One glutamate in a helix of ribosome-binding factor A, here from the Patescibacteria group, sits at the centre of a nanobody's binding site, with several residues of the CDR2 loop gathered around it. Every structure and binding effect described here is a model prediction, and experiments might show something different.

Target sequence: MKNRIERINKLIREKIAEILLKEVFIENGLITVQSADTTKDLKYTKIKVSVIPFEKSGKVLKILERNLPNIQKELNSAIKIKFVPKVKFEIDVTEENADRIEKILRMIKNN

Starting nanobody: EVQLVESGGGVVQPGGSLRLSCVASRITFPIYGMAWYRQTPGNQRDWLATISRLGIINYADSVKGRFTVSRDNAKNTVYLQMNSLRPEDTALYYCRDPLNKYWGQGTLVTVSS

Modelled complex:
């Protein structure tokens, strides 16, 4: 059953979100953690983050990758399981589509 | 409870260097994060750089490559190393804990030929 993986995903997503909120500062920007997806062997977790405005996504990804060892160390300290999966960050491009849809809705409202 | 004191400002020629210090008065606790700002007359304060508790650093594009932030947790001090200074870097420089609403006095940097 995937209940263990689902609980691990939720825990990692929540803890990574807390760490990024406290530790990664972007001028006039917002970073949100969209999902955590842990492999069946529990060794790796893919973290998808969205960035608003989307143009800052490249800068954010570079910051996260450059600082991955420190972020992983903080996660390992925060999660009380014996073996914490190794995380990797990806940009969630779905947020770009959501921004475009929101802009279209605002245009309809104004007309 | 935490008071921040900036120092290290002065007069320097273009192309010169200065190192600014920001010292927290509470020496028993590490600084969780620190940001550097500057202000010229008639303008709002501009963000320059942030260093987090874990040492995660971000710079404004205007200073990236010329300015370097660092921290010494044993001294509750954050530094701003400024290289290749230009006349437009002339400003009053401030440090601030991002979660703290208070500003220090600032330290004046003047870059003139």
């Amino acid at each position: 059953m995937k209940n263990r993986i689902e609980r691990i995903n939720k825990l990692i997503r929540e803890k990574i979100a807390e760490i990024l909120l406290k530790e990664v500062f972007i001028e006039n920007g917002l970073i949100t953690v969209q999902s955590a997806d842990t492999t069946k062997d529990l060794k790796y977790t893919k973290i998808k983050v969205s960035v608003i405005p989307f143009e800052k996504s490249g800068k954010v990804l570079k910051i996260l990758e450059r600082n991955l060892p420190n972020i992983q160390k903080e996660l390992n300290s925060a999660i009380k399981i014996k073996f914490v999966p190794k995380v990797k960050f990806e940009i969630d491009v779905t947020e770009e589509n959501a921004d475009r849809i929101e802009k279209i809705l605002r245009m309809i409202k104004n007309n | 409870e935490v008071q921040l004191v900036e120092s290290g400002g002065g007069v320097v020629q273009p192309g010169g260097s200065l190192r600014l210090s920001c010292v927290a008065s509470r020496i028993t606790f590490p600084i969780y994060g620190m940001a550097w700002y500057r202000q010229t007359p008639g303008n709002q304060r501009d963000w320059l750089a942030t260093i987090s508790r874990l040492g995660i650093i971000n710079y404004a594009d205007s200073v990236k490559g010329r300015f370097t932030v660092s921290r010494d947790n044993a001294k509750n001090t954050v530094y701003l190393q400024m290289n290749s200074l230009r006349p437009e870097d002339t400003a009053l420089y401030y440090c601030r804990d991002p979660l703290n609403k208070y500003w220090g006095q600032g330290t004046l940097v003047t870059v003139s030929s």

Numbering runs sequentially along each chain, rather than by an antibody scheme. The glutamate is the target's Glu23, hydrogen-bonded by the nanobody's Ser52, Arg53 and Leu54. Beside it, a target loop presents Phe25 to the nanobody's Thr50 and Pro98, and Glu27 to Trp47. Each candidate is built on the best design so far, called the parent sequence, and compared with it. Mutated positions always belong to the nanobody, and the residues they touch belong to the target.

The first candidate changes tyrosine 32 to histidine in CDR1 and glycine 55 to lysine in CDR2. Tyr32 has no steady contact, and Gly55 only grazes Asn67. Should these mutations be adopted, the target is predicted to be held more tightly. His32 just reaches Lys22, and Lys55 still only grazes Asn67, so the contacts explain little, and neither mutation can be credited alone. Both enter the parent sequence.

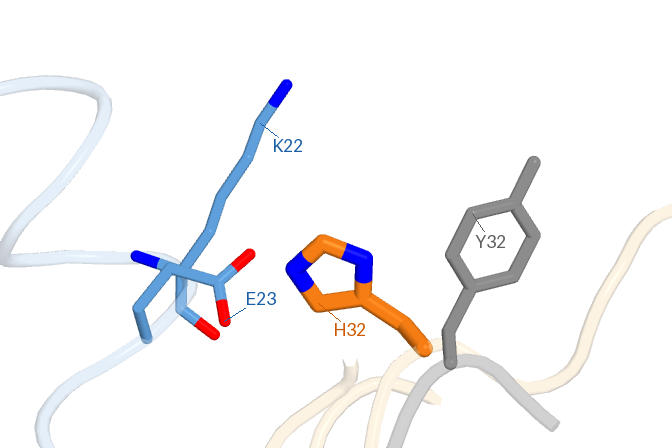
Tyrosine 32 to histidine near the target's Lys22 and Glu23, with the old side chain gray, the new one orange and target residues blue. The close-ups each come from a single predicted structure, whose polar contacts are dashed; the text goes by what most predictions agree on, which may be fewer bonds.

The next candidate changes histidine 32 to aspartate and leucine 54 to lysine. His32 brushes Lys22, while Leu54 lies against Glu23 and Glu74 and hydrogen-bonds through its backbone to Glu23 and Asn70. This variant is predicted to bind far less strongly, and the model cannot place it with confidence. Aspartate may be repelled by Glu23, or lysine may be a poor substitute for leucine's compact, nonpolar shape, but the two effects cannot be separated.

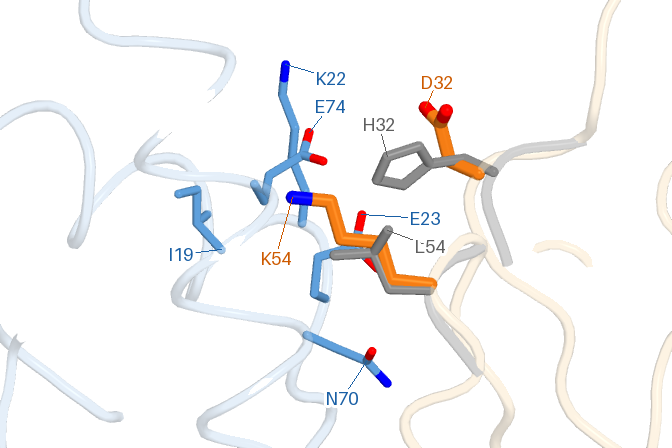
Leucine 54 to lysine and histidine 32 to aspartate, laid onto the parent's pose near the target's Lys22, Glu23, Asn70 and Glu74.

Isoleucine 56 to asparagine alters a CDR2 residue nestled among Glu23, Val24, Asn67 and Ile71. The predicted effect on binding is severely detrimental, and no reliable pose emerges. Asparagine is similar in size but polar, so the likely cost is the loss of hydrophobic contact with Val24 and Ile71.

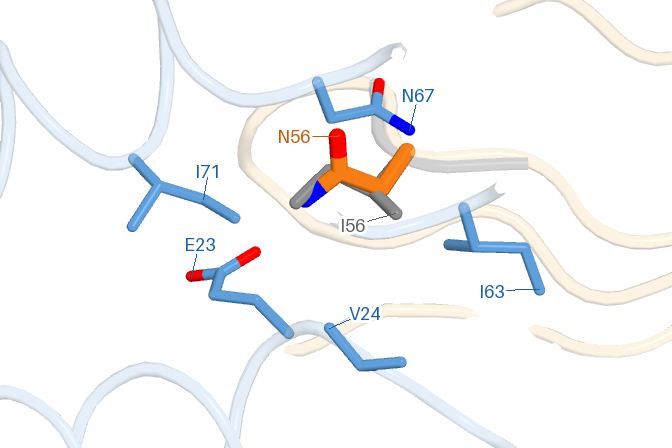
Isoleucine 56 to asparagine, laid onto the parent's pose among the target's Glu23, Val24, Asn67 and Ile71.

Also in CDR2, asparagine 58 to aspartate replaces a residue that hydrogen-bonds to Lys59 and the Phe25 backbone and rests against Ile63. Per the model, binding moves upward. Asp58 gives up the backbone bond but forms a salt bridge with Lys59 and stays against Ile63, while the nanobody's Tyr37 gains a hydrogen bond to Glu27. Adding a complementary charge with almost no change in shape probably explains the gain. Asp58 joins the parent sequence.

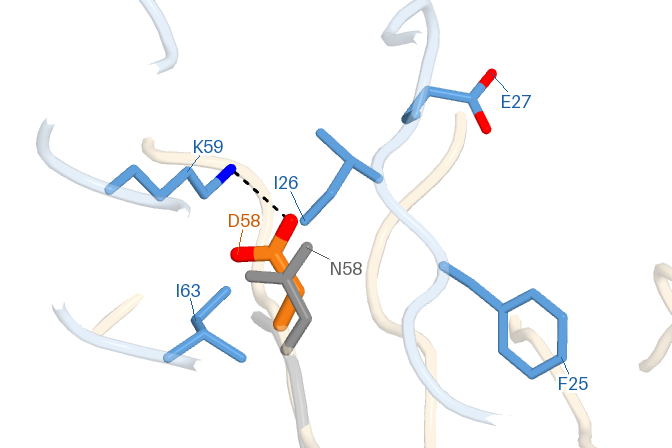
Asparagine 58 to aspartate beside the target's Phe25, Lys59 and Ile63.

Another candidate pairs glycine 33 to asparagine, in CDR1, with aspartate 58 to asparagine. Gly33 only skims Phe25, and Asp58 holds the salt bridge to Lys59. With this pair adopted, the target is expected to be held more weakly. Asn33 hydrogen-bonds to the Lys22 backbone, and Asn58 resumes its earlier bonds. The nanobody's Tyr37 loses its bond to Glu27, and its Ser52 and Leu99 leave Phe25. Undoing the salt bridge plausibly contributes, which leaves the role of Asn33 uncertain.

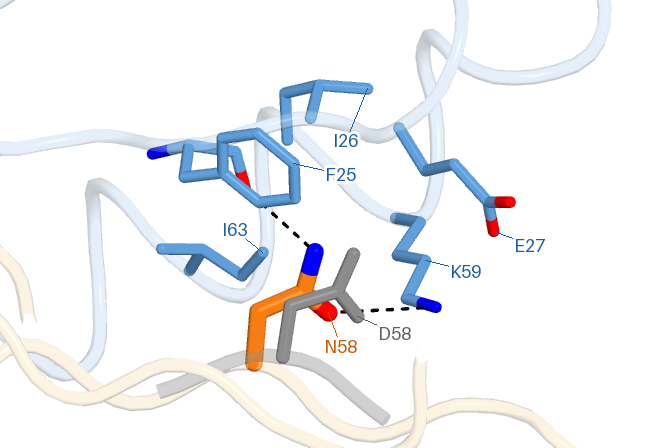
Aspartate 58 to asparagine beside the target's Phe25, Lys59 and Ile63.

Leucine 54 to phenylalanine puts an aromatic ring where leucine lies against Glu23 and Glu74. The variant is expected to bind much less strongly, and its placement is uncertain. Both side chains are hydrophobic, which suggests that shape matters here: a broad, rigid ring may not fit between the two glutamates.

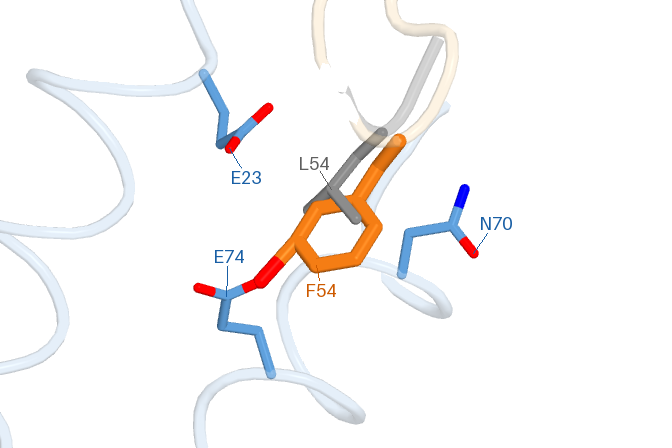
Leucine 54 to phenylalanine near the target's Glu23, Asn70 and Glu74.

Glycine 33 to tyrosine comes together with leucine 54 to histidine, altering both the faint contact with Phe25 and the contact with the two glutamates. The computed effect is strongly detrimental, with no dependable pose. A ring at position 54 may again be the trouble, although the bulk of Tyr33 could also be responsible.

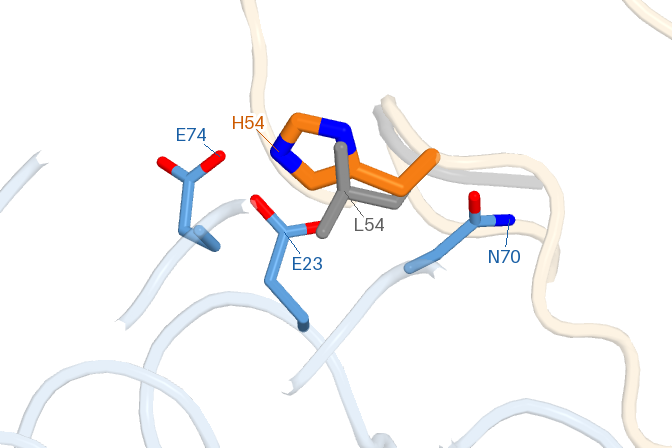
Leucine 54 to histidine, laid onto the parent's pose near the target's Glu23, Asn70 and Glu74.

Glycine 33 to aspartate is tried alone, at the spot where glycine skims Phe25. Predicted binding moves sharply downward, and the model settles on no convincing complex. A carboxylate here would lie near both the acidic Glu23 and the nonpolar Phe25 ring, and probably suits neither.

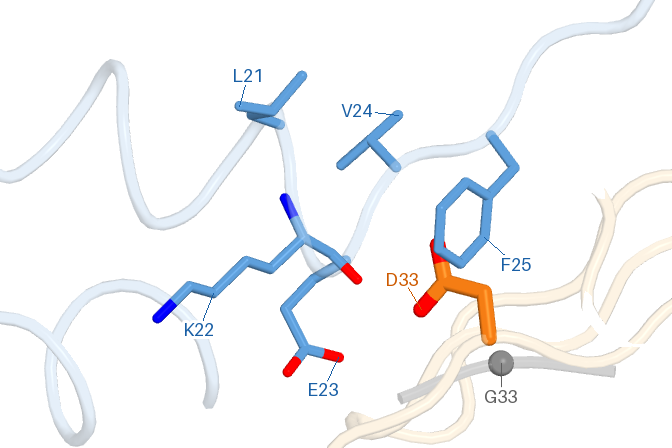
Glycine 33 to aspartate, laid onto the parent's pose near the target's Lys22, Glu23 and Phe25.

Serine 52 to glutamate replaces a small CDR2 residue that hydrogen-bonds to both the side chain and backbone of Glu23 and touches Phe25. Should it be adopted, the predicted hold on the target is far weaker, with no trustworthy pose. Glutamate cannot normally donate a hydrogen bond as serine does, and it likely forces two negative charges together.

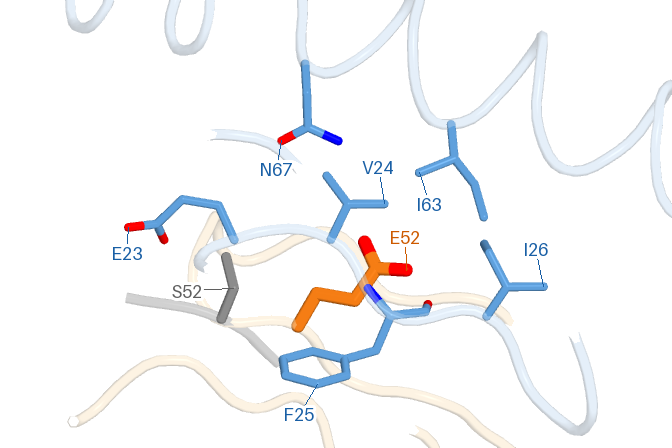
Serine 52 to glutamate near the target's Glu23, Val24 and Phe25.

The following candidate changes phenylalanine 29 to alanine and glycine 33 to leucine, both in CDR1. Phe29 makes no lasting contact, and Gly33 has only its light touch on Phe25. This variant is predicted to bind more strongly. Leu33 lies across Lys22, Glu23 and Phe25, and the nanobody's His32 gains a hydrogen bond to Glu23, although its Ser52 and Leu99 lose contact with Phe25. Leucine plausibly fills space that glycine leaves empty. Ala29 stays clear of the target, but an indirect contribution cannot be excluded. Both mutations pass into the parent sequence.

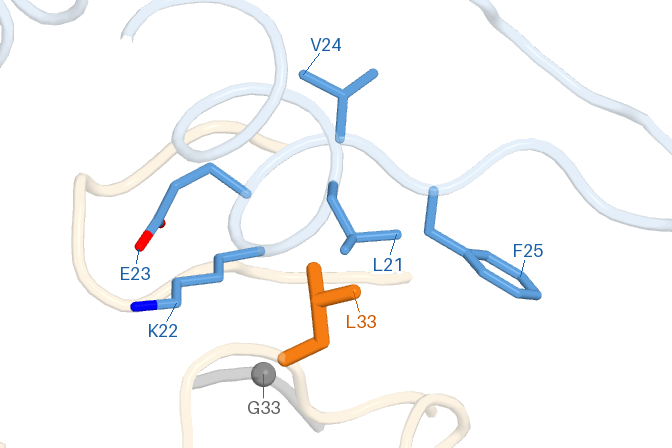
Glycine 33 to leucine beside the target's Lys22, Glu23 and Phe25.

Leucine 33 to serine is combined with aspartate 58 to glycine. The old residues supply that three-residue contact and the salt bridge to Lys59. The modelled effect on binding is heavily detrimental. Ser33 makes only a hydrogen bond to the Lys22 backbone, Gly58 merely grazes Phe25, and the nanobody's Tyr37 lets go of Glu27. One new hydrogen bond apparently cannot repay the combined loss of packing and charge pairing.

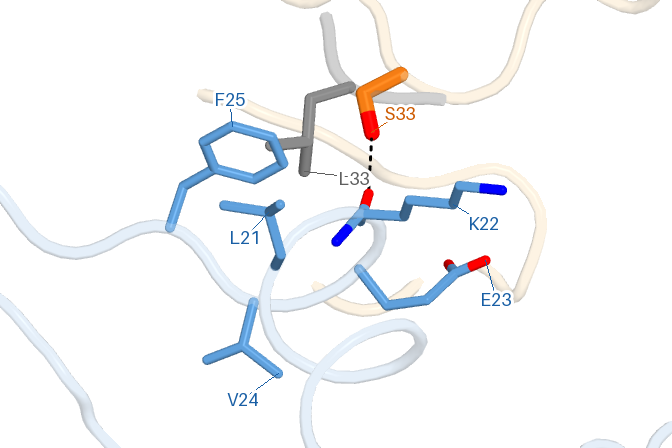
Leucine 33 to serine beside the target's Lys22, Glu23 and Phe25.

Leucine 33 to valine shortens the side chain spanning Lys22, Glu23 and Phe25. According to the model, binding moves downward. Val33 keeps Glu23 and Phe25 but no longer reaches Lys22, and the nanobody's Trp47 loses contact with Glu27. This single mutation suggests that leucine's reach matters as well as its hydrophobicity.

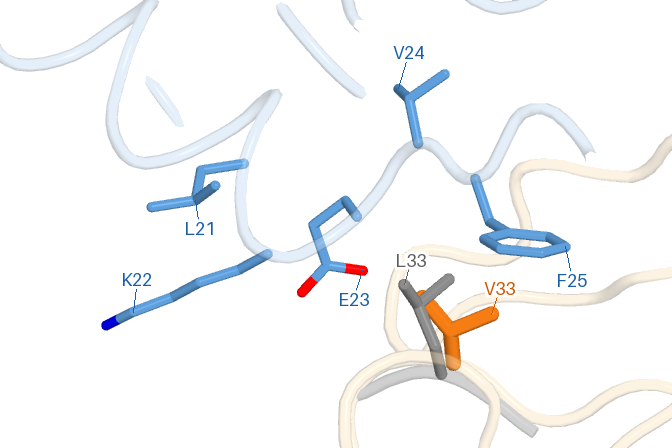
Leucine 33 to valine beside the target's Lys22, Glu23 and Phe25.

Aspartate 58 to tyrosine puts a large neutral side chain in place of the one that pairs with Lys59 and rests against Ile63. If it is adopted, the target is expected to be held less tightly. Tyr58 hydrogen-bonds to the backbones of Glu23 and Phe25 and touches Val24, Phe25 and Ile63. However, the salt bridge disappears, as do the nanobody's bonds from His32 to Glu23 and from Tyr37 to Glu27. Broader contact at one position seems not to offset these losses.

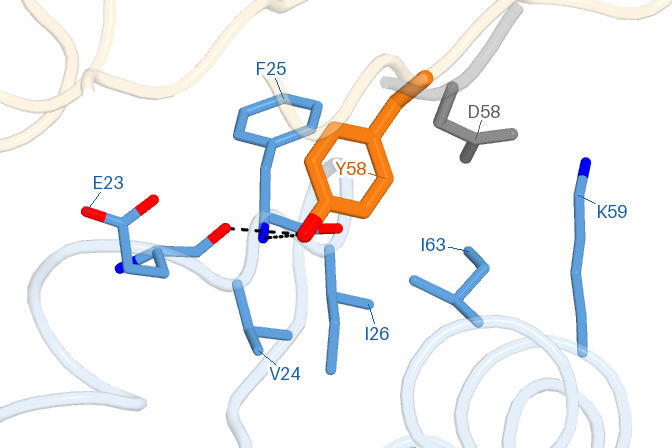
Aspartate 58 to tyrosine among the target's Glu23, Val24, Phe25, Lys59 and Ile63.

In CDR3, leucine 99 to glutamate changes a residue that lightly brushes Leu21 and Lys22. The variant is predicted to bind less strongly. Glu99 finds no steady partner, even with Lys22 nearby, while the nanobody's Leu33 slips off Lys22 and its Tyr37 no longer rests against Glu27. A peripheral leucine may thus help to seat other residues.

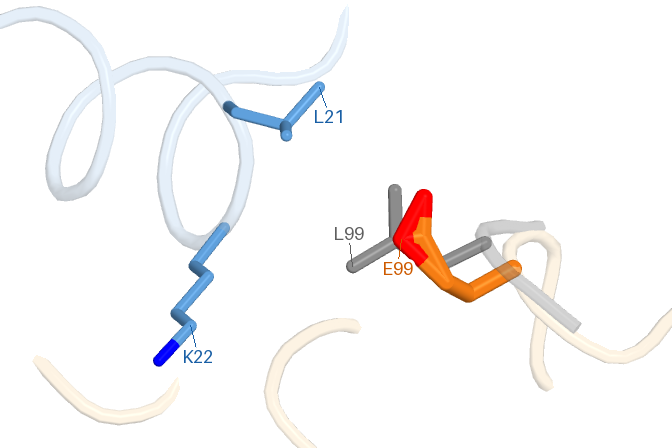
Leucine 99 to glutamate near the target's Leu21 and Lys22.

Leucine 33 to isoleucine accompanies threonine 50 to isoleucine in CDR2. Both old residues touch Phe25, and Leu33 also meets Lys22 and Glu23. The predicted effect on binding is steeply detrimental. The isoleucines touch the same residues as their predecessors, so the contacts do not explain the drop, and neither mutation can be singled out.

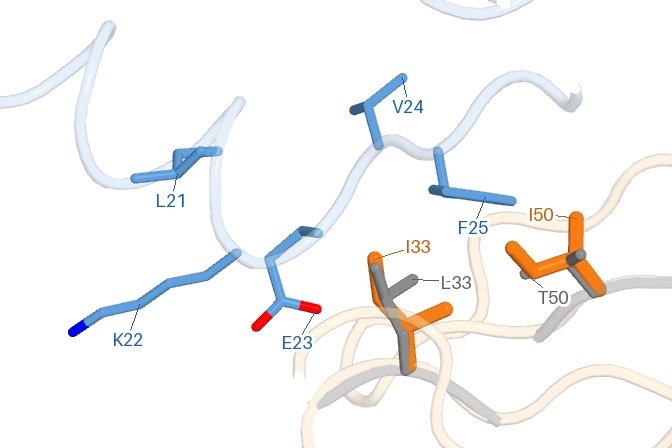
Leucine 33 to isoleucine and threonine 50 to isoleucine near the target's Lys22, Glu23 and Phe25.

Serine 52 to aspartate places a short acidic side chain where serine rests against Glu23 and hydrogen-bonds to it. Per the model, binding falls a long way, and the pose becomes unreliable. Since both acids fare badly here, charge repulsion and the lost hydrogen bond are likelier causes than length alone.

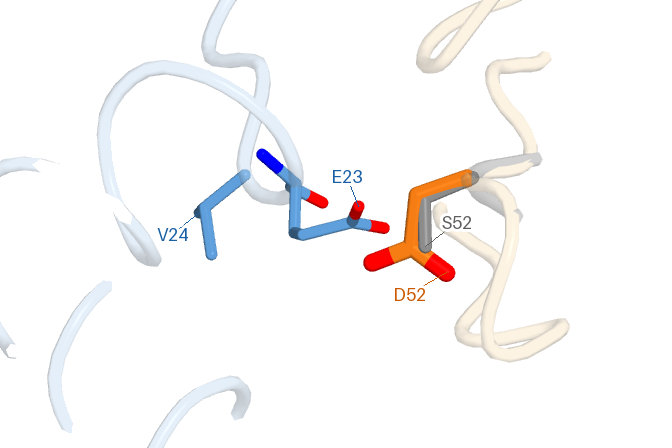
Serine 52 to aspartate, laid onto the parent's pose near the target's Glu23 and Val24.

The best design overall is the parent sequence carrying Ala29, His32, Leu33, Lys55 and Asp58. It is predicted to bind far better than the starting nanobody, and its interface is modelled with confidence.

Final nanobody: EVQLVESGGGVVQPGGSLRLSCVASRITAPIHLMAWYRQTPGNQRDWLATISRLKIIDYADSVKGRFTVSRDNAKNTVYLQMNSLRPEDTALYYCRDPLNKYWGQGTLVTVSS

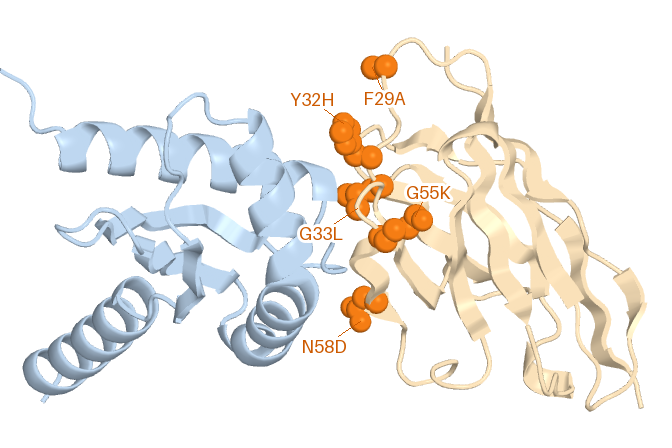
The final complex, with the target pale blue, the nanobody pale orange and the side chains that differ from the start as orange spheres.

The predictions favor a binder that surrounds the target's Glu23 with hydrogen-bond donors: Ser52, His32 and the backbone at positions 53 and 54. They favor nonpolar side chains of particular shapes alongside, with leucine at 33 spanning the target's Lys22 to Phe25, leucine at 54 between its glutamates, and isoleucine at 56 against its Ile71. Opposite charges flank this core, as the binder's Asp58 pairs with the target's Lys59 and its Arg53 with Glu74. The binder's Thr50 and Pro98 cover Phe25, and its Tyr37 and Trp47 meet Glu27, although none of these four is tested alone.

The predictions disfavor acids at binder positions 33, 52 and 99, a polar replacement for Ile56, a ring at 54, a shorter side chain at 33, and giving up the negative charge at 58, even in exchange for more contact.